Shaping a minibinder against a TerD domain protein

The target was a TerD domain-containing protein from a Deltaproteobacteria bacterium, possibly just one domain of the full protein. Its binding site combined a largely polar helical surface with aromatic side chains and a glycine-rich loop.

Target sequence: MRRVATLLFFAFAARGAAESLHTEAAGIRFAVPRDWSRVPAPSDVRAAQYRIPRAAGDGEDGELVLFFFGKGQGGSAEDNLTRWYAQFTRPDGRASRDAATVTSRTVRGLRITAVDLPGTYLGGTPGSAPRPGFRLLAAVVEGEGGPWFFKAVGPSATIGAAKPGFEALLDSLQPHP

Starting minibinder, 63 residues: MSDEIFIIDVEIDGEKYRLEVRDIDPAMHSQLVAALRRLSEEDQEEFKKDPEKLIEKLLRQLP

A model of the two together, with the target as the first chain:
């Protein structure tokens, strides 16, 4: 019979952030990285909310939120992109949209408009202090039962590390009537 | 930018309120209307006491 080394070859599930959990909210299914923790949402329009663990050297965690305002509600993709551009400024004073990368895809009949936007985050809250070195990953998801809005925001290194998980989340989207 | 005032009508316990909201965009208007239709009983009471304070709270929670 073979050696003890053969037993070690059969060890053990990989750790960590590469795995995702399938979940659902507001009539949509999606997969979230296992290390993004679900947290209580403060209102019904925040259908699901997650903490994105901070990268080394960052002073705060990122946040992912799924928003849902009811079928057909919450504004167009263009209007929401415009709103997100207004939540950022650039250190050089140029328009925030000029730093944005906008992509489109279709997944299982869902049209997804996604944006990746770095800069100084003004927050959604009027009067909050500007947060330099932030990054937004957001998506407007259109289709039957929608629209839905995903927003991930936090320190740039934290959100940069989260980007593969956010892209995988978008690729996992499935209507759940 | 034009001076846009959005009118939002809210009814709580048979009482009608007309809100004039400025400095919001069309997406925020749609989002705020939806949030106001889904107020918890606690938030309805807060609205009756101080509508402006509740509106500010809701705006902090939009995308």
């Amino acid at each position: 019979m073979r050696r003890v080394a053969t037993l070690l070859f059969f060890a053990f599930a990989a750790r960590g952030a590469a795995e995702s959990l399938h979940t659902e909210a507001a009539g949509i299914r999606f997969a979230v990285p296992r290390d993004w923790s679900r947290v209580p949402a403060p209102s019904d329009v925040r259908a699901a909310q997650y903490r994105i663990p901070r990268a080394a050297g960052d002073g705060e965690d990122g946040e992912l939120v799924l928003f849902f305002f009811g079928k057909g509600q919450g504004g167009s993709a263009e209007d929401n992109l415009t709103r997100w551009y207004a939540q950022f400024t650039r250190p050089d004073g140029r328009a925030s949209r000029d730093a944005a990368t906008v992509t489109s895809r279709t997944v299982r009949g869902l049209r997804i408009t996604a944006v990746d936007l770095p800069g100084t985050y003004l927050g959604g809250t009027p009067g909050s202090a500007p947060r330099p070195g932030f990054r937004l990953l957001a998506a407007v998801v259109e289709g039957e039962g929608g629209p839905w809005f995903f927003k991930a925001v936090g320190p740039s290194a934290t959100i940069g590390a989260a980007k593969p998980g956010f892209e995988a989340l978008l690729d996992s989207l499935q209507p759940h009537p | 930018m034009s001076d846009e005032i959005f009118i939002i009508d809210v009814e709580i316990d048979g009482e009608k309120y007309r809100l004039e909201v400025r400095d919001i965009d069309p997406a925020m208007h749609s989002q705020l209307v939806a949030a106001l239709r889904r107020l918890s009983e606690e938030d309805q009471e807060e609205f009756k006491k101080d509508p402006e304070k509740l509106i500010e709270k809701l705006l902090r929670q939009l995308p």

On the target, D79, N80, R83, W84 and Q87 formed the helical surface, F67 and K151 lay in strands, and loops supplied P42 to R46, F69 to G75, and T125. The binder met this site with its first helix, the end of its third helix and the adjoining loops. All structures and binding changes here were computed, with none measured in the lab. Each variant was built on the running best and compared with it, and every substitution was in the binder.

Provided Q31→Y and P63→M were present, the binder's predicted hold on the target loosened sharply. Q31, in the first helix, had rested against target F69 and hydrogen bonded to N80 and the G74 backbone. The binder's terminal P63 had lain against target F67 and F69. The variant could not be placed reliably, leaving its new contacts unknown.

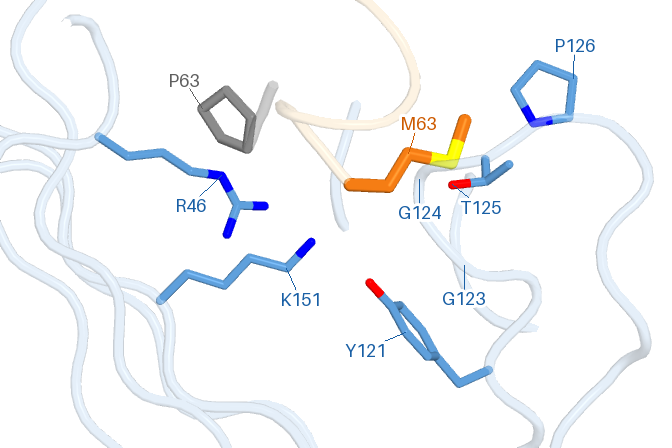
P63→M overlaid on the earlier pose near target R46, T125 and K151, with the old side chain gray, the new one orange and target residues blue. Only one of the repeated predictions is pictured each time, with dashes for its possible hydrogen bonds; only those that persist from model to model count as bonds in the text.

Predicted affinity following A34→M and L62→Y turned out far lower. A34 in the first helix and L62 in the tail had both touched target F69. Larger side chains may have crowded that ring, but there was no dependable pose to confirm it.

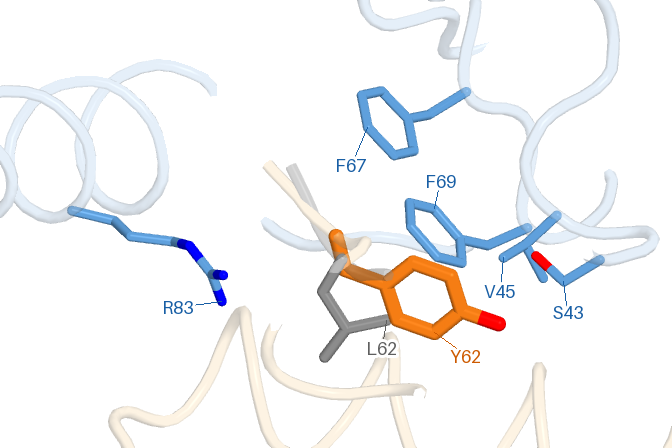
L62→Y beside target V45, F67 and F69.

In the P26→N and S30→A variant, the modelled interaction was strengthened. Within the first helix, N26 settled against target D79, which proline had only grazed, while A30 gave up serine's hydrogen bond to the target's G74 backbone. Binder A27 also gained contact with target N80 and R83, and binder A34 with target Q73, suggesting a better seated helix. Both substitutions were carried forward.

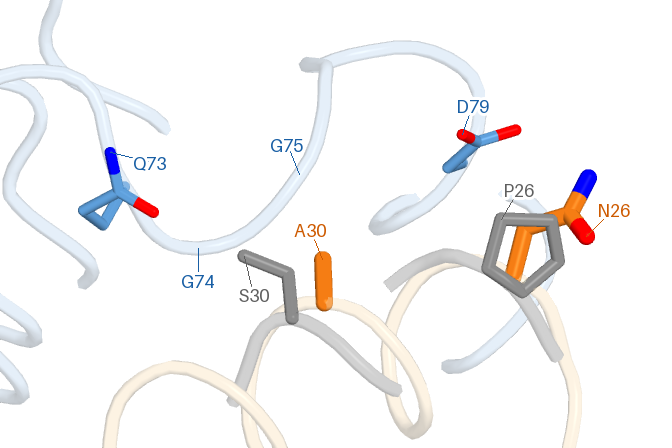
S30→A and P26→N with target G74, G75 and D79.

For the D25→Q and Q31→L variant, the computed strength of binding shrank greatly, and no reliable pose emerged. D25, just before the first helix, had formed a salt bridge with target R83. Glutamine lacks that charge, and leucine cannot make Q31's side-chain hydrogen bonds, so either loss could have mattered.

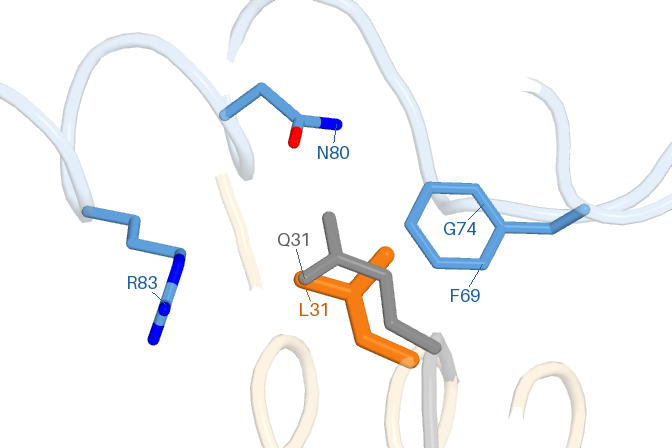
Q31→L among target F69, G74, N80 and R83.

The variant with A34→W and R60→V was predicted to be strongly affinity-lowering. Tryptophan reached target D44 and V45 and hydrogen bonded to the F69 backbone, while V60, in the third helix, kept contact with target T125 and added P126. However, binder D25 and A27 lost packing against the target's helical surface. The bulky ring may have levered that end of the binder away.

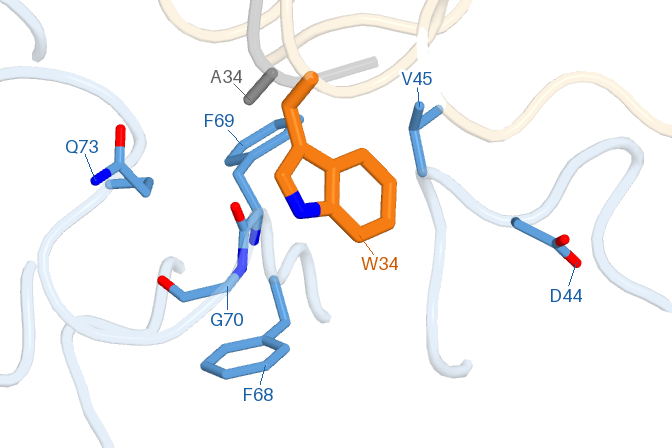
A34→W with target D44, V45, F69 and Q73.

With Q31→R and L62→A present, the binder's expected hold loosened greatly. Arginine put a longer, charged side chain where glutamine had bonded to target G74 and N80, and alanine removed most of the side chain that had met target F69. No trustworthy pose showed what replaced those contacts.

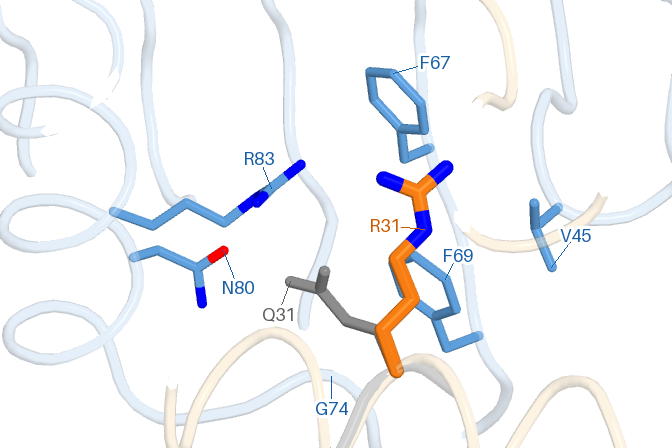
Q31→R overlaid on the earlier pose, near target F69, G74, N80 and R83.

Computed affinity following A35→V and R60→E turned out higher. A35, in the first helix, had only skimmed target V45, whereas valine packed against target F69 as binder A34 and R38 ceased to. E60 eased off target T125 and lightly touched R46. Better hydrophobic cover of F69, or a more suitable charge near R46, might explain the gain. Both substitutions joined the running best.

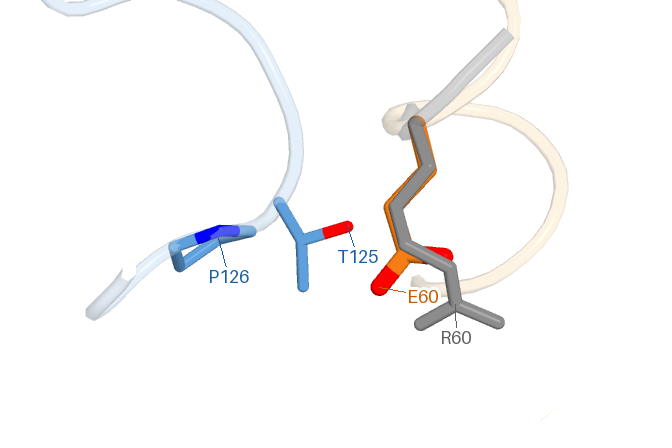
R60→E beside target T125 and P126.

In the S40→D and Q61→V variant, the predicted interaction was roughly preserved. Loop residue S40 had barely reached target D44, and aspartate now put a like charge near it. V61, in the third helix, kept its backbone hydrogen bond to target R46 and added packing against S43. The effects may have offset each other, and neither substitution was kept.

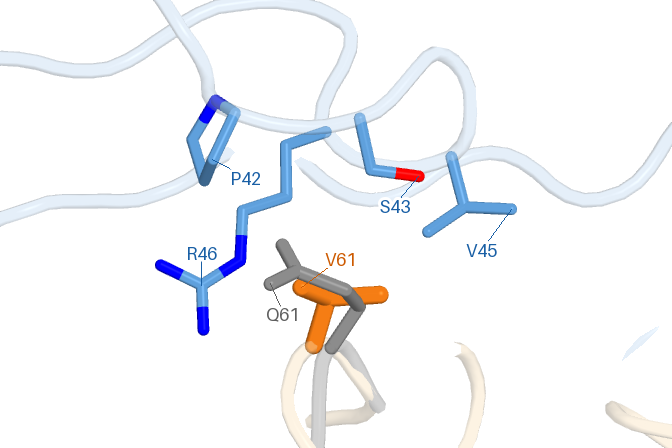
Q61→V with target P42, S43, V45 and R46.

For the D13→G and M28→E variant, the modelled strength of binding persisted at about the same level. Loop position 13 had no stable target contact before or after. In the first helix, E28 retained methionine's packing against target R83 and added a salt bridge. Exposed ion pairs often gain little over contact with water, which may have applied here. The running best stayed unchanged.

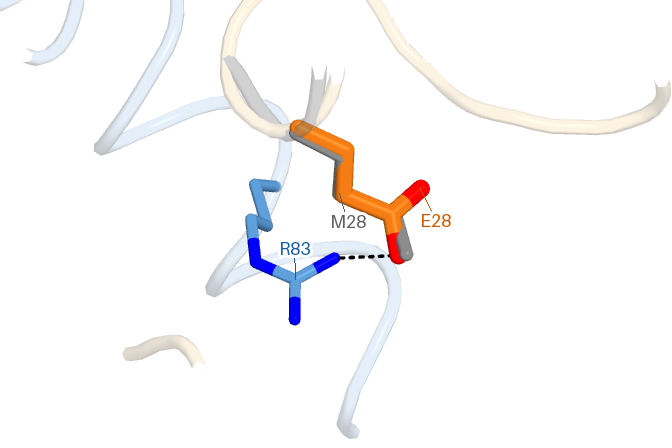
M28→E beside target R83.

The variant with Q31→V and R38→Q was computed to be strongly affinity-lowering. Valine could not reproduce Q31's hydrogen bonds, and glutamine shortened the loop side chain at 38 that had bonded to the target's F69 backbone. The pose was too uncertain to interpret, and either substitution could have been responsible.

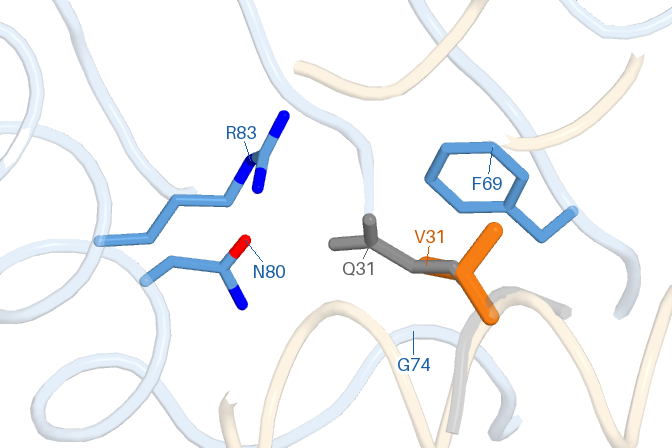
Q31→V among target F69, G74, N80 and R83.

Provided M28→Q and L62→G were present, the binder's predicted hold loosened. Q28 still lay against target R83, but glycine lost leucine's packing on target F69 and only brushed R46 and F67. A more flexible tail with less hydrophobic surface was a plausible cause.

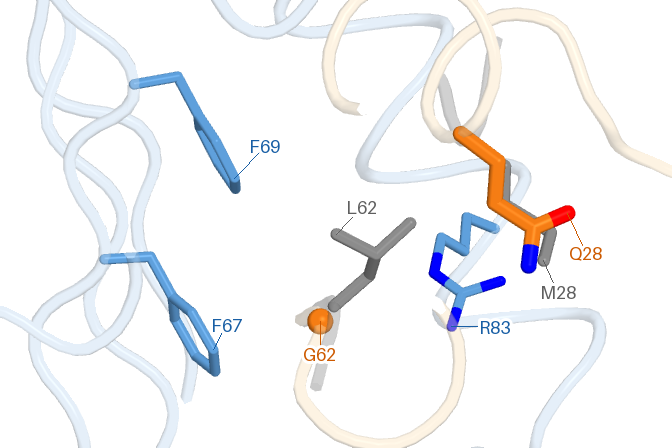
L62→G and M28→Q with target F67, F69 and R83.

Predicted affinity following M28→Q and L62→F turned out higher. Q28 again kept the contact with target R83, while F62 spanned target V45 and F69, where leucine had packed on F69 alone. Because the previous variant also carried Q28, the gap between the two came from position 62, probably through the ring's fit on this hydrophobic patch. Q28's own contribution remained unknown, and both substitutions were carried forward.

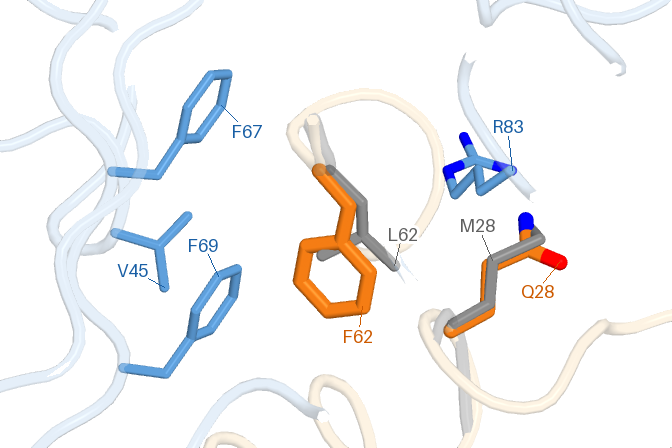
L62→F and M28→Q with target V45, F67, F69 and R83.

In the A27→Y and R38→Q variant, the modelled interaction was severely weakened, with no reliable placement. A27, in the first helix, had nestled against target D79, N80 and R83, whereas binder R38 by now only grazed target F69 and G70. Tyrosine may have been too large for alanine's space, although R38→Q could not be ruled out.

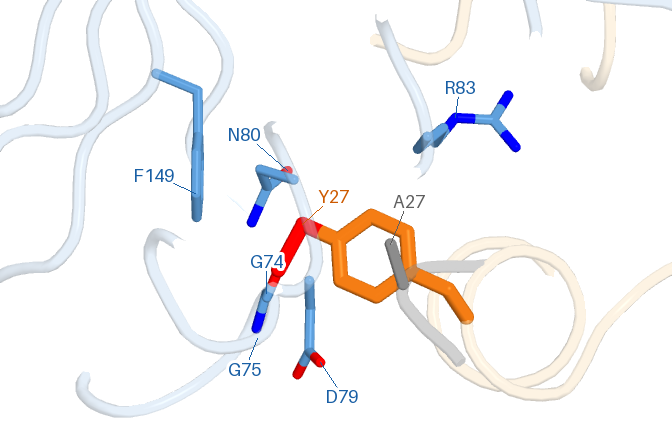
A27→Y near target D79, N80 and R83.

For the Q31→R and F62→Y variant, the expected strength of binding shrank sharply. R31 kept a hydrogen bond to target N80 but lost the one to the G74 backbone and brought positive charge close to R83. Y62 retained target V45 and F69 and added F67, yet binder V35 and P63 both came off target F69. As with the other replacements for Q31, disturbed hydrogen bonding offered a possible explanation.

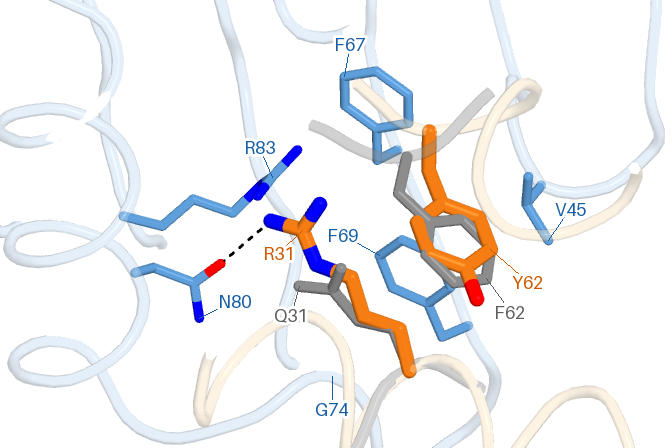
Q31→R and F62→Y with target V45, F69, G74, N80 and R83.

The variant with D25→N and A27→L was predicted to be affinity-lowering. Neutral N25 lost the salt bridge to target R83 and made no lasting contact. L27 kept alanine's partners, but its binder neighbors N26 and Q28 slipped off target D79 and R83, respectively. Lost charge, added bulk or both may have outweighed new contacts farther along the helix.

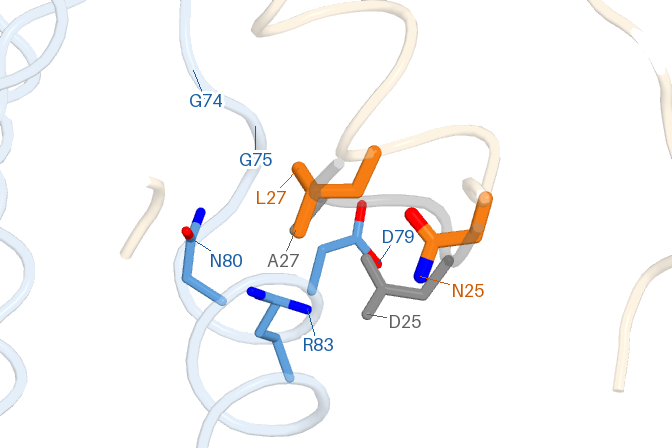
A27→L and D25→N near target D79, N80 and R83.

With E60→L and P63→I present, the binder's computed hold loosened. L60 packed against target P126, where glutamate had made only glancing contacts. P63 had sat against target F67, F69 and W84, with its backbone hydrogen bonded to R83 and Q87. Isoleucine instead met target G124 and made a backbone hydrogen bond to K151, suggesting that the tail had left its aromatic seat for a poorer one.

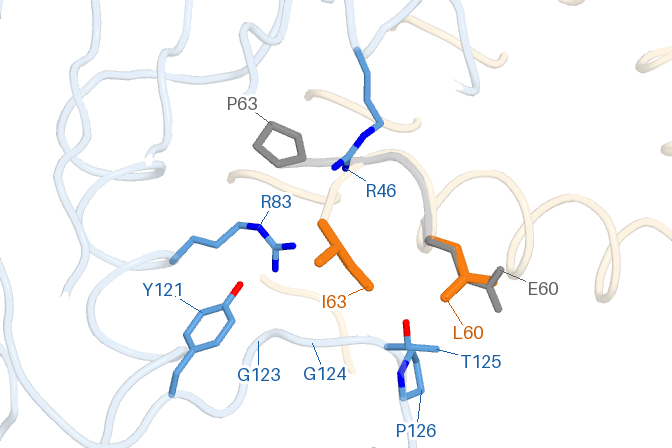
P63→I and E60→L near target R83, G124 and P126, with the old binder overlaid on the new pose.

The best design overall carried P26→N, M28→Q, S30→A, A35→V, R60→E and L62→F, and its predicted binding was far better than the starting design's, with a confidently modelled interface.

Final sequence: MSDEIFIIDVEIDGEKYRLEVRDIDNAQHAQLVAVLRRLSEEDQEEFKKDPEKLIEKLLEQFP

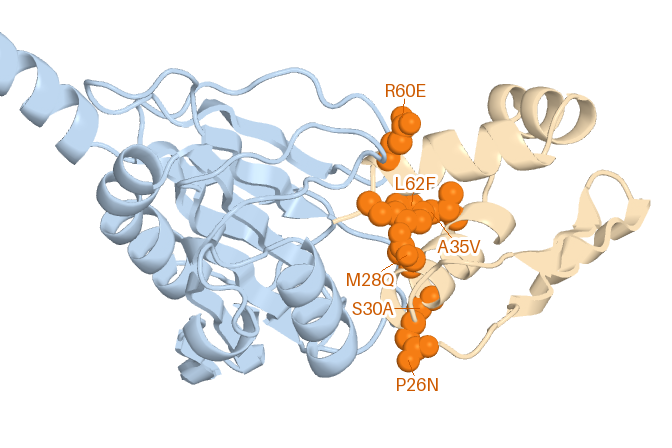
The whole final complex, with the target pale blue, the binder pale orange and side chains that differ from the start as orange spheres.

The predictions favored a binder that paired polar contacts on the target's helical surface with hydrophobic cover around target F69. On the polar side, that meant aspartate at binder position 25 for target R83, a small residue at 27, and glutamine at 31 to bridge target N80 and the G74 backbone. Binder N26 and A30 were favored together, and position 28 accommodated methionine, glutamate or glutamine. On the hydrophobic side, the preferred binder had valine at 35, phenylalanine at 62 and proline at 63, with the backbone of 61 bonded to target R46.

The predictions disfavored variants that replaced Q31 or P63, neutralized D25, put bulk at 27 or 34, or put alanine, glycine or tyrosine at 62. Since substitutions came in pairs, most of these preferences remained inferences. Added contacts generally did not pay when they came at the expense of the packing around target R83 and F69.